Substitutions in a minibinder against an Actinomycetes transcriptional regulator

The target was a transcriptional regulator from Actinomycetes, possibly a single domain of it.

Target sequence: MALRGALTLQRAVAAGRLNRAEESYAYLRHARELADRIGEGRNDHNTEFGPTNVSLHEVSVAVDLGDAGLALRAAQAIDISGLSPERQARFGIDLAKAHAQRRQVDDAVSTLEKVLHAAPELFHTKPTVKQLVTDLQAMSPQPPEQLQALARELGLPEE

Starting binder sequence: SFLERQRAIMAKWDNAPDSEHIAIIEEFLAFLDEANFNADTIEPEELREMLKQQGEFIDKQRDWLAKQ

In silico complex, binder last:
């Protein structure tokens, strides 16, 4: 059950990478049904499969599909305190992307600052972070100082 | 085995030019459909290893897409 549910989630995420929204959400709904039957019980860590794990993937899929409203709403229901630092940081990157999709530059920057503090290696090495900071600079005619500080961390030109 | 087939797709990605990467992702989606359909025939330990490698591969795909 749990391993089959995890396989279903991976299929949903992979479809989202190709912008195949209908397929991605259909697999997410199926995974949610399986997760609700299992519950959070003995799998409080949510490392393999459970309702929290489905919600984390829903955030990731929604971000990739440009559905920032769904991503931010799904993210509010997630207690990330039990996740590894790497998983918390990846979640933070997805949140920052969702904020950027809604042109919420200050919220995106604040979220990225938390990622840099908690997981500096991930912040410095992930191409998606560099691209996100570049995008935030492009949408900010007067970039806040905190955004320019993040750009310096990444070796990007200041605007 | 399913794991061996998955590893072959991942190796294809590592050896292919950028122009072929979308097609490899499509091949991977079709593979996942087959694995889902046959999930009950896959040994749990094999499926755990597949899932671990899938996460790494999907992350690699996302990183590649961010550079495009």
């Amino acid at each position: 059950m749990a391993l089959r549910g995890a396989l279903t989630l991976q299929r949903a995420v992979a479809a989202g990478r190709l912008n195949r929204a209908e397929e991605s959400y259909a697999y997410l709904r199926h995974a949610r049904e399986l997760a609700d039957r299992i519950g959070e019980g003995r799998n409080d860590h949510n490392t393999e499969f459970g309702p929290t794990n489905v919600s984390l993937h829903e955030v990731s899929v929604a971000v990739d599909l440009g559905d920032a409203g769904l991503a931010l709403r799904a993210a509010q229901a997630i207690d990330i305190s039990g996740l590894s630092p790497e998983r918390q940081a990846r979640f933070g990157i997805d949140l920052a992307k969702a904020h950027a999709q809604r042109r919420q530059v200050d919220d995106a920057v604040s979220t990225l600052e938390k990622v840099l503090h908690a997981a500096p290696e991930l912040f410095h090495t992930k191409p998606t972070v560099k691209q996100l900071v570049t995008d935030l600079q492009a949408m900010s005619p007067q970039p806040p100082e905190q955004l320019q500080a993040l750009a310096r961390e990444l070796g990007l030109p200041e605007e | 085995s399913f794991l061996e087939r998955q590893r072959a797709i991942m190796a294809k990605w590592d050896n292919a030019p950028d122009s072929e990467h979308i097609a490899i992702i499509e091949e991977f989606l079709a593979f996942l459909d087959e694995a889902n359909f046959n999930a009950d025939t896959i040994e749990p330990e094999e499926l755990r290893e597949m899932l671990k490698q899938q996460g790494e591969f999907i992350d690699k795909q996302r990183d590649w897409l961010a550079k495009q």

All structures and binding outcomes described here were predicted by computation, and none was measured in an experiment.

1. K67R left predicted binding essentially unchanged. At the end of binder helix 3, lysine and arginine both rested against target P127, suggesting that either long, basic side chain could serve there. The starting design remained the baseline.

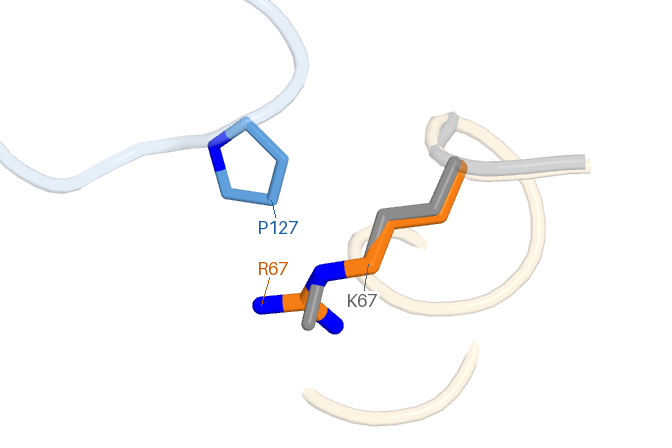
Close-up of K67R beside target P127, with the old side chain in gray, the new one in orange and the target in blue. Throughout, dashed lines are the polar contacts of just the one model drawn; a bond that most other predictions lack is treated as absent in the text.

2. With I25A+I58T, predicted affinity fell sharply. I25 in helix 2 had lain against target L18, and I58 in helix 3 against target Q10 and R17. The mutant could not be placed reliably on the target. Removing nonpolar bulk from both helices probably cost packing, though neither substitution could be blamed individually.

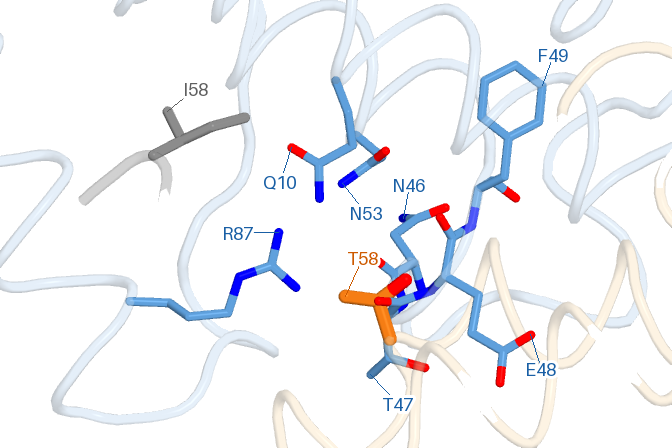
I58T superposed on the baseline pose, with target Q10, N46, T47, E48, F49, N53 and R87.

3. D63V was computed to be strongly unfavorable. D63, in helix 3, had formed a salt bridge with target K126 and touched P127. Valine kept no consistent contact, and the binder adopted another pose. The lost charge pair may have helped hold this end of the helix in place.

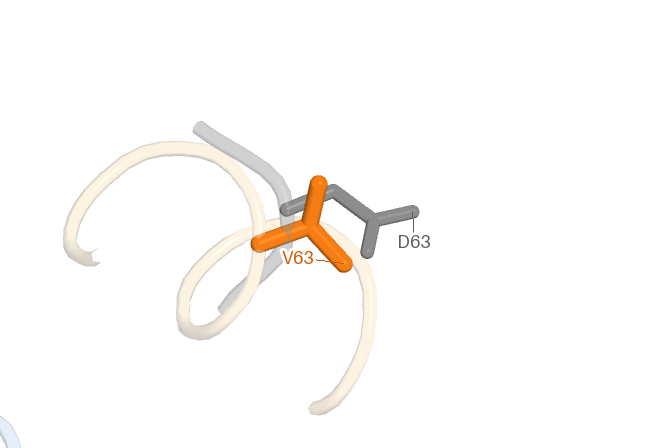
D63V, with the baseline binder superposed on the mutant's pose.

4. Predicted binding was reduced by L29Y+N36L, both in helix 2. Tyrosine kept the leucine's contacts with target R11, A14, A15, L18 and R20 and added a hydrogen bond to E23. L36 could not make the asparagine's hydrogen bond to target T8, and binder D33 lost its bond to target Y27. The new polar contact apparently did not make up for the losses.

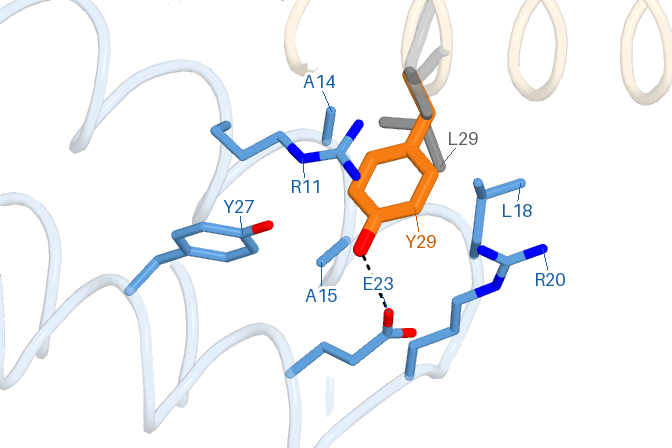
L29Y among target R11, A14, A15, L18, R20, E23 and Y27.

5. D63E lowered predicted affinity. Glutamate preserved the salt bridge to target K126 and the contact with P127, and even reached T128, hydrogen-bonding to its backbone. These contacts did not explain the decline. Taken with D63V, the result suggested that both the charge and the short length of aspartate mattered.

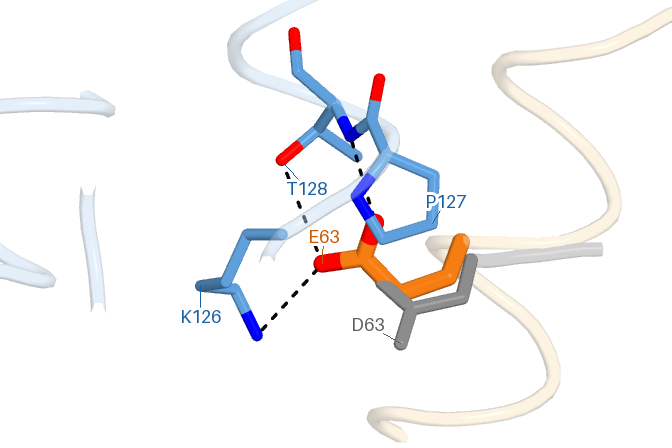
D63E with target K126, P127 and T128.

6. Q54A brought a large fall in predicted affinity. The glutamine in helix 3 had leaned on target Q10, which alanine only grazed. Binder L51 also lost its backbone hydrogen bond to Q10, while binder F28 and L47 lost contact with target A14 and L7, respectively. The cost may have come from this wider loosening more than from the missing side chain itself.

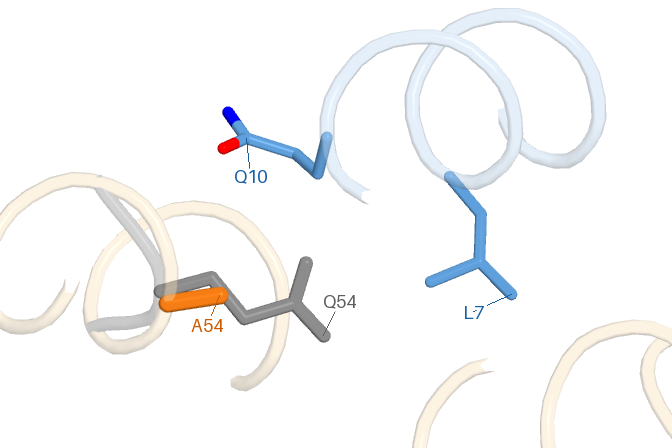
Q54A near target L7 and Q10.

7. For Q61H, predicted binding was greatly reduced. Q61, in helix 3, had only brushed target R17. Histidine found no lasting partner, and the binder sat differently on the target. So marginal an original contact offered little explanation for so large an effect.

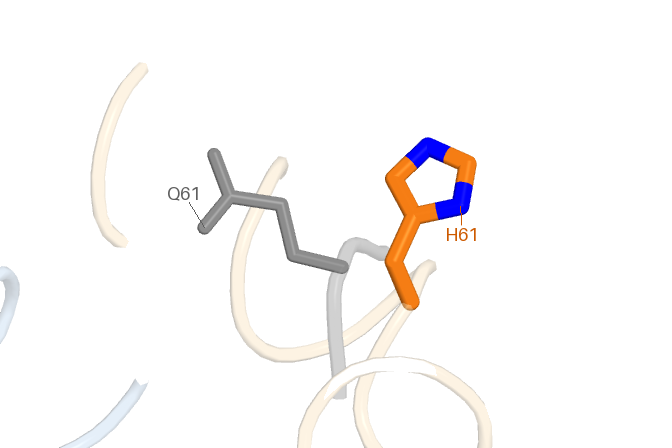
Q61H, with the baseline binder overlaid on the mutant's pose.

8. L29W+N36M was computed to be highly unfavorable. No dependable binding arrangement emerged to replace the contacts of L29 around target A14 and A15, or those of N36 with target R4, L7 and T8. Tryptophan may have been too bulky, and methionine lacked the asparagine's hydrogen-bonding amide, but their effects could not be separated.

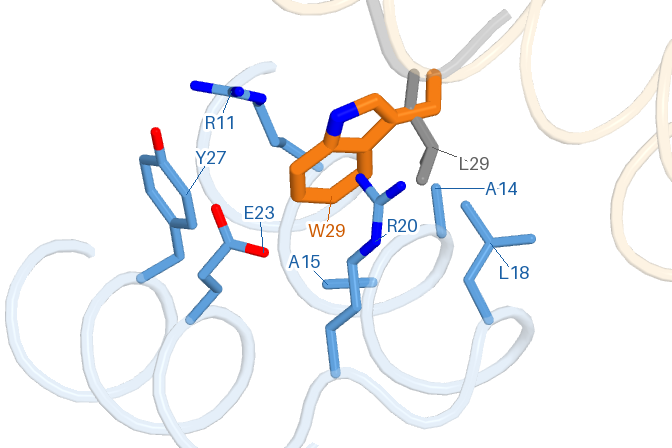
L29W with target R11, A14, A15, L18, R20, E23 and Y27.

9. Predicted affinity fell steeply with L29F+D59E. Phenylalanine touched the same target residues as leucine but lost the backbone hydrogen bond to R11. In helix 3, E59 kept the salt bridges to target R90 and K126 and added one to R17. Binder I22 and F28 lost contact with target L18 and A14, as in mutant 4, hinting that a ring at position 29 disturbed the seating of helix 2. D59E might also have contributed.

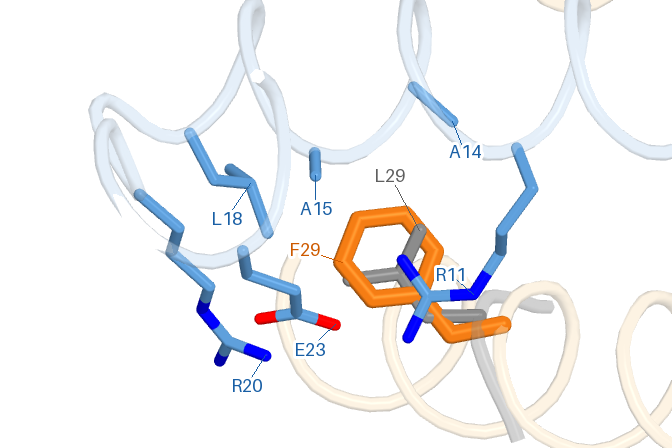
L29F against target R11, A14, A15, L18, R20 and E23.

10. I22V+K67R improved predicted binding. The shorter V22 in helix 2 scarcely reached target L18, while R67 stayed against target P127. Elsewhere, binder I58 gained contact with target V13 and a backbone hydrogen bond to R17, and binder Q61 settled against R17. Since K67R alone had been neutral, I22V or the pairing probably let helix 3 sit closer. This mutant became the baseline.

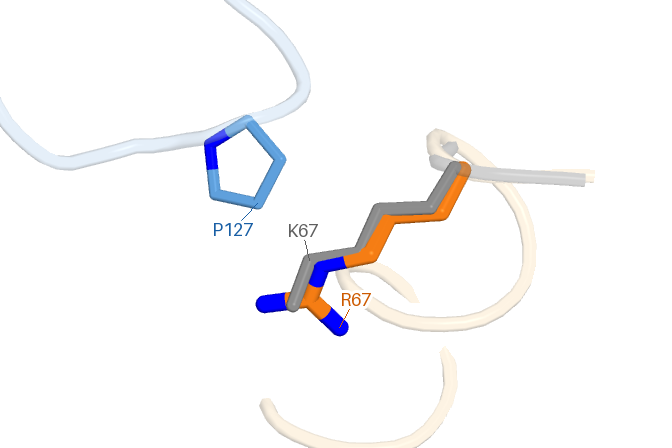
K67R next to target P127.

11. With D40E+R48Q, predicted binding was much reduced. E40 retained the aspartate's salt bridge to target R4. R48, in helix 3, had lain along target L3, whereas glutamine only skimmed L3 and N46. Binder L29 also lost its backbone hydrogen bond to target R11. Arginine's long aliphatic stem may have suited L3 better, although D40E was not tested separately.

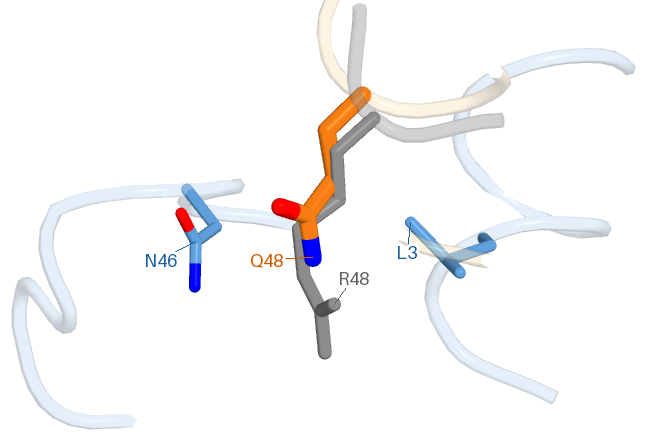
R48Q with target L3 and N46.

12. I25V+R48I produced a large drop in predicted affinity. V25 still met target L18 and also touched R17, but I48 left target L3 for H45. Binder D33 came close to target E23, a potentially repulsive pairing. Both mutants that replaced R48 had weakened its L3 contact, though each carried another substitution.

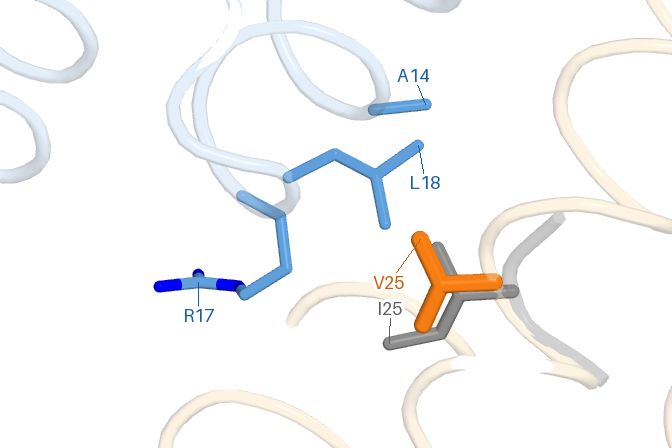
I25V with target A14, R17 and L18.

13. N36D was computed to be very unfavorable. Aspartate stayed against target L7 but lost the backbone hydrogen bond to R4 and formed a salt bridge with R11, already the partner of binder D33. D33, in turn, lost its hydrogen bond to target Y27. The added charge may have disrupted an existing polar network, so a new salt bridge was no guarantee of a gain.

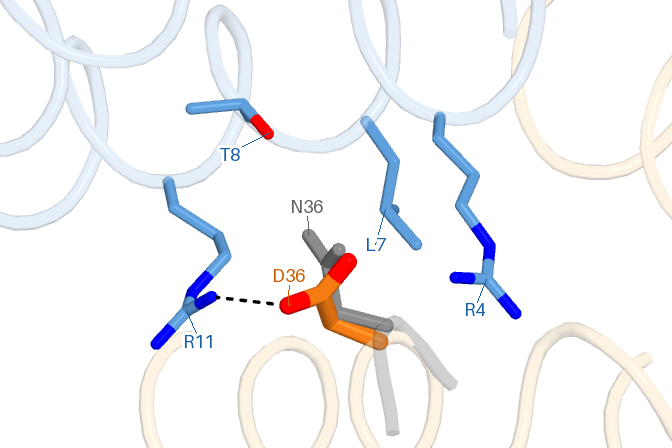
N36D among target R4, L7, T8 and R11.

14. Predicted affinity rose with L47M. Near the start of helix 3, methionine touched target L3 and L7 just as leucine had. The unchanged partners did not account for the gain, but a flexible, unbranched side chain may have fitted this nonpolar patch more closely. L47M was added to the baseline.

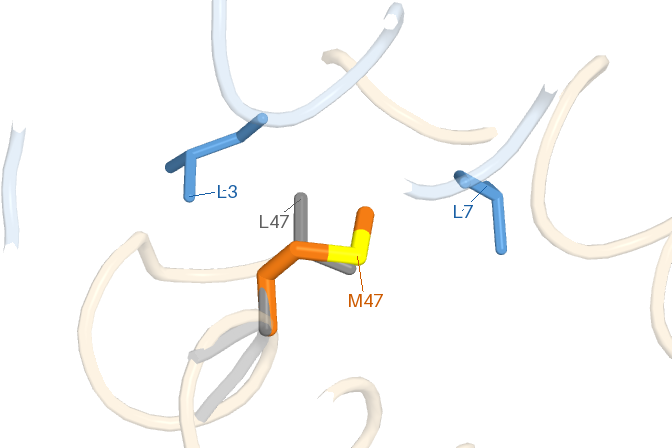
L47M against target L3 and L7.

15. F28I+L29D greatly reduced predicted binding. F28 had touched target A14, and L29 had covered target R11, A14, A15 and L18. The mutant's position on the target was too uncertain to assign contacts. A carboxylate against this largely nonpolar surface was plausibly costly, and losing the neighboring ring could have added to the penalty.

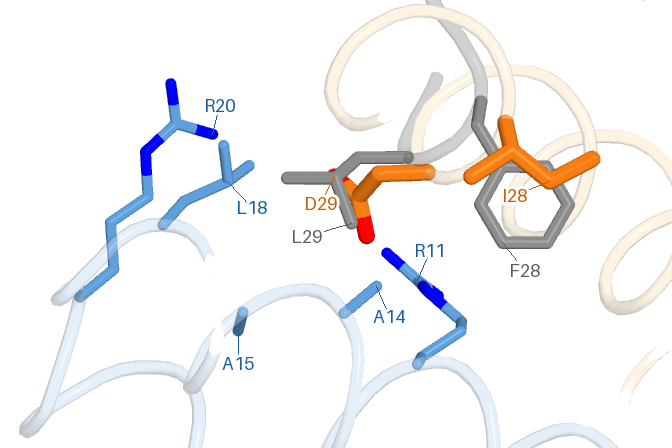
L29D and F28I with target R11, A14, A15, L18 and R20.

16. I58L was computed to be favorable. Leucine kept the contacts with target Q10 and V13 and the backbone hydrogen bond to R17, and additionally reached A14. Helix 2 gave up some contacts, including that of F28 with target A14, while binder E26 gained one with target L18. Branching farther from the backbone probably let leucine fill the space better. The baseline now included I58L.

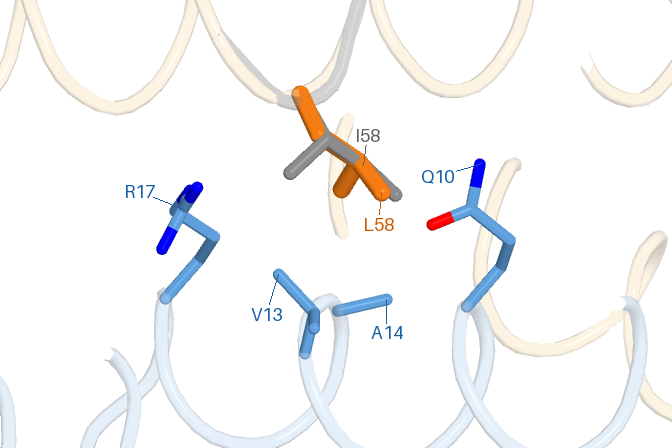
I58L with target Q10, V13, A14 and R17.

17. A66V made no appreciable difference to predicted affinity. Near the end of helix 3, valine kept the alanine's contacts with target P127 and T128 and extended to Q131. This edge of the interface seemed to accept extra bulk without rewarding it, and the baseline kept A66.

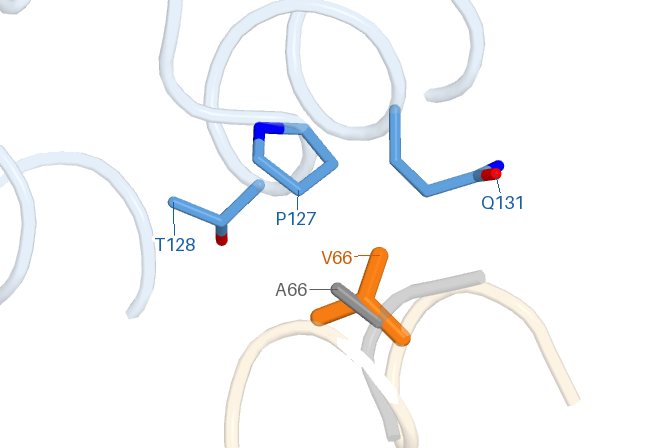
A66V beside target P127, T128 and Q131.

18. Predicted binding was about the same with Q54G. Glycine hardly touched target Q10, but binder L32 picked up a contact there, and binder L29 regained its backbone hydrogen bond to target R11. The contrast with Q54A, made on an earlier baseline, suggested that the need for glutamine depended on the surrounding residues. Q54G was not carried forward.

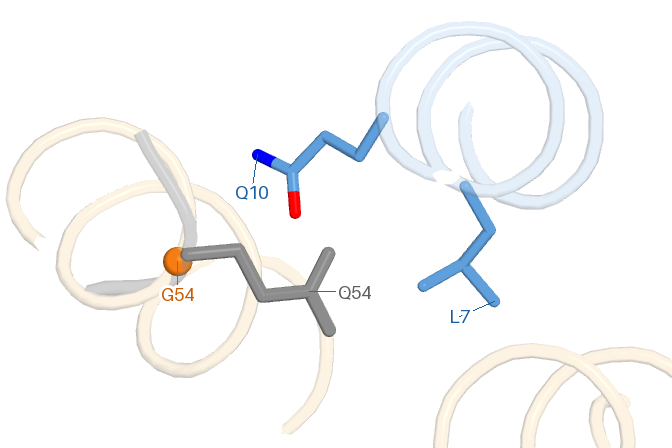
Q54G near target L7 and Q10.

The best design was mutant 16, carrying I22V+L47M+I58L+K67R. Its predicted binding was greatly improved over the start, and its interface was modelled with confidence.

Final binder sequence: SFLERQRAIMAKWDNAPDSEHVAIIEEFLAFLDEANFNADTIEPEEMREMLKQQGEFLDKQRDWLARQ

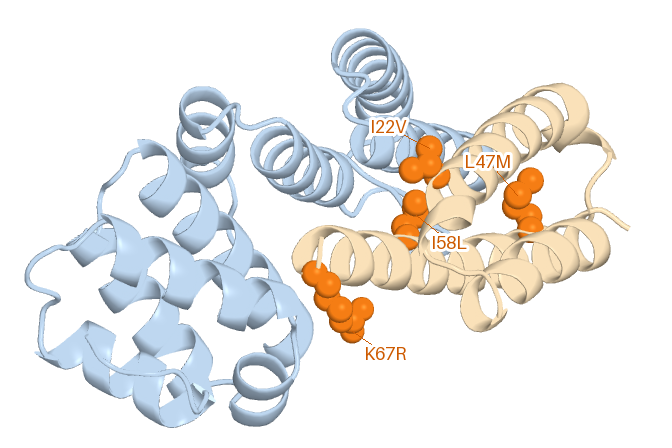
The final complex, with the target in pale blue, the binder in pale orange and side chains differing from the start as orange spheres.

Overall, the predictions favored a binder that laid aliphatic side chains along the target helix running from L3 to L18: methionine at binder position 47 against L3 and L7, leucine at 51 against A6 and L7, leucine at 58 against V13 and A14, and isoleucine at 25 against L18. Leucine also seemed best at 29, although its aromatic and acidic replacements were only tried alongside other substitutions. Valine sufficed at 22, and arginine appeared suited to 48.

Around this core, the favored design placed binder D33, D40, D59 and D63 opposite target R11, R4, R90 and K126, respectively, with D59 also reaching K126. Binder R62 paired with target D64 and D94. Of these charged positions, only 63 was varied alone, and it preferred aspartate to both glutamate and valine. The predictions also favored keeping the neutral amides N36 and Q61, whereas positions 66 and 67 tolerated conservative changes and position 54 gave mixed results. They argued against stripping nonpolar bulk from 25 and 58 together, putting an acid at 36, or lengthening a side chain merely to collect more contacts.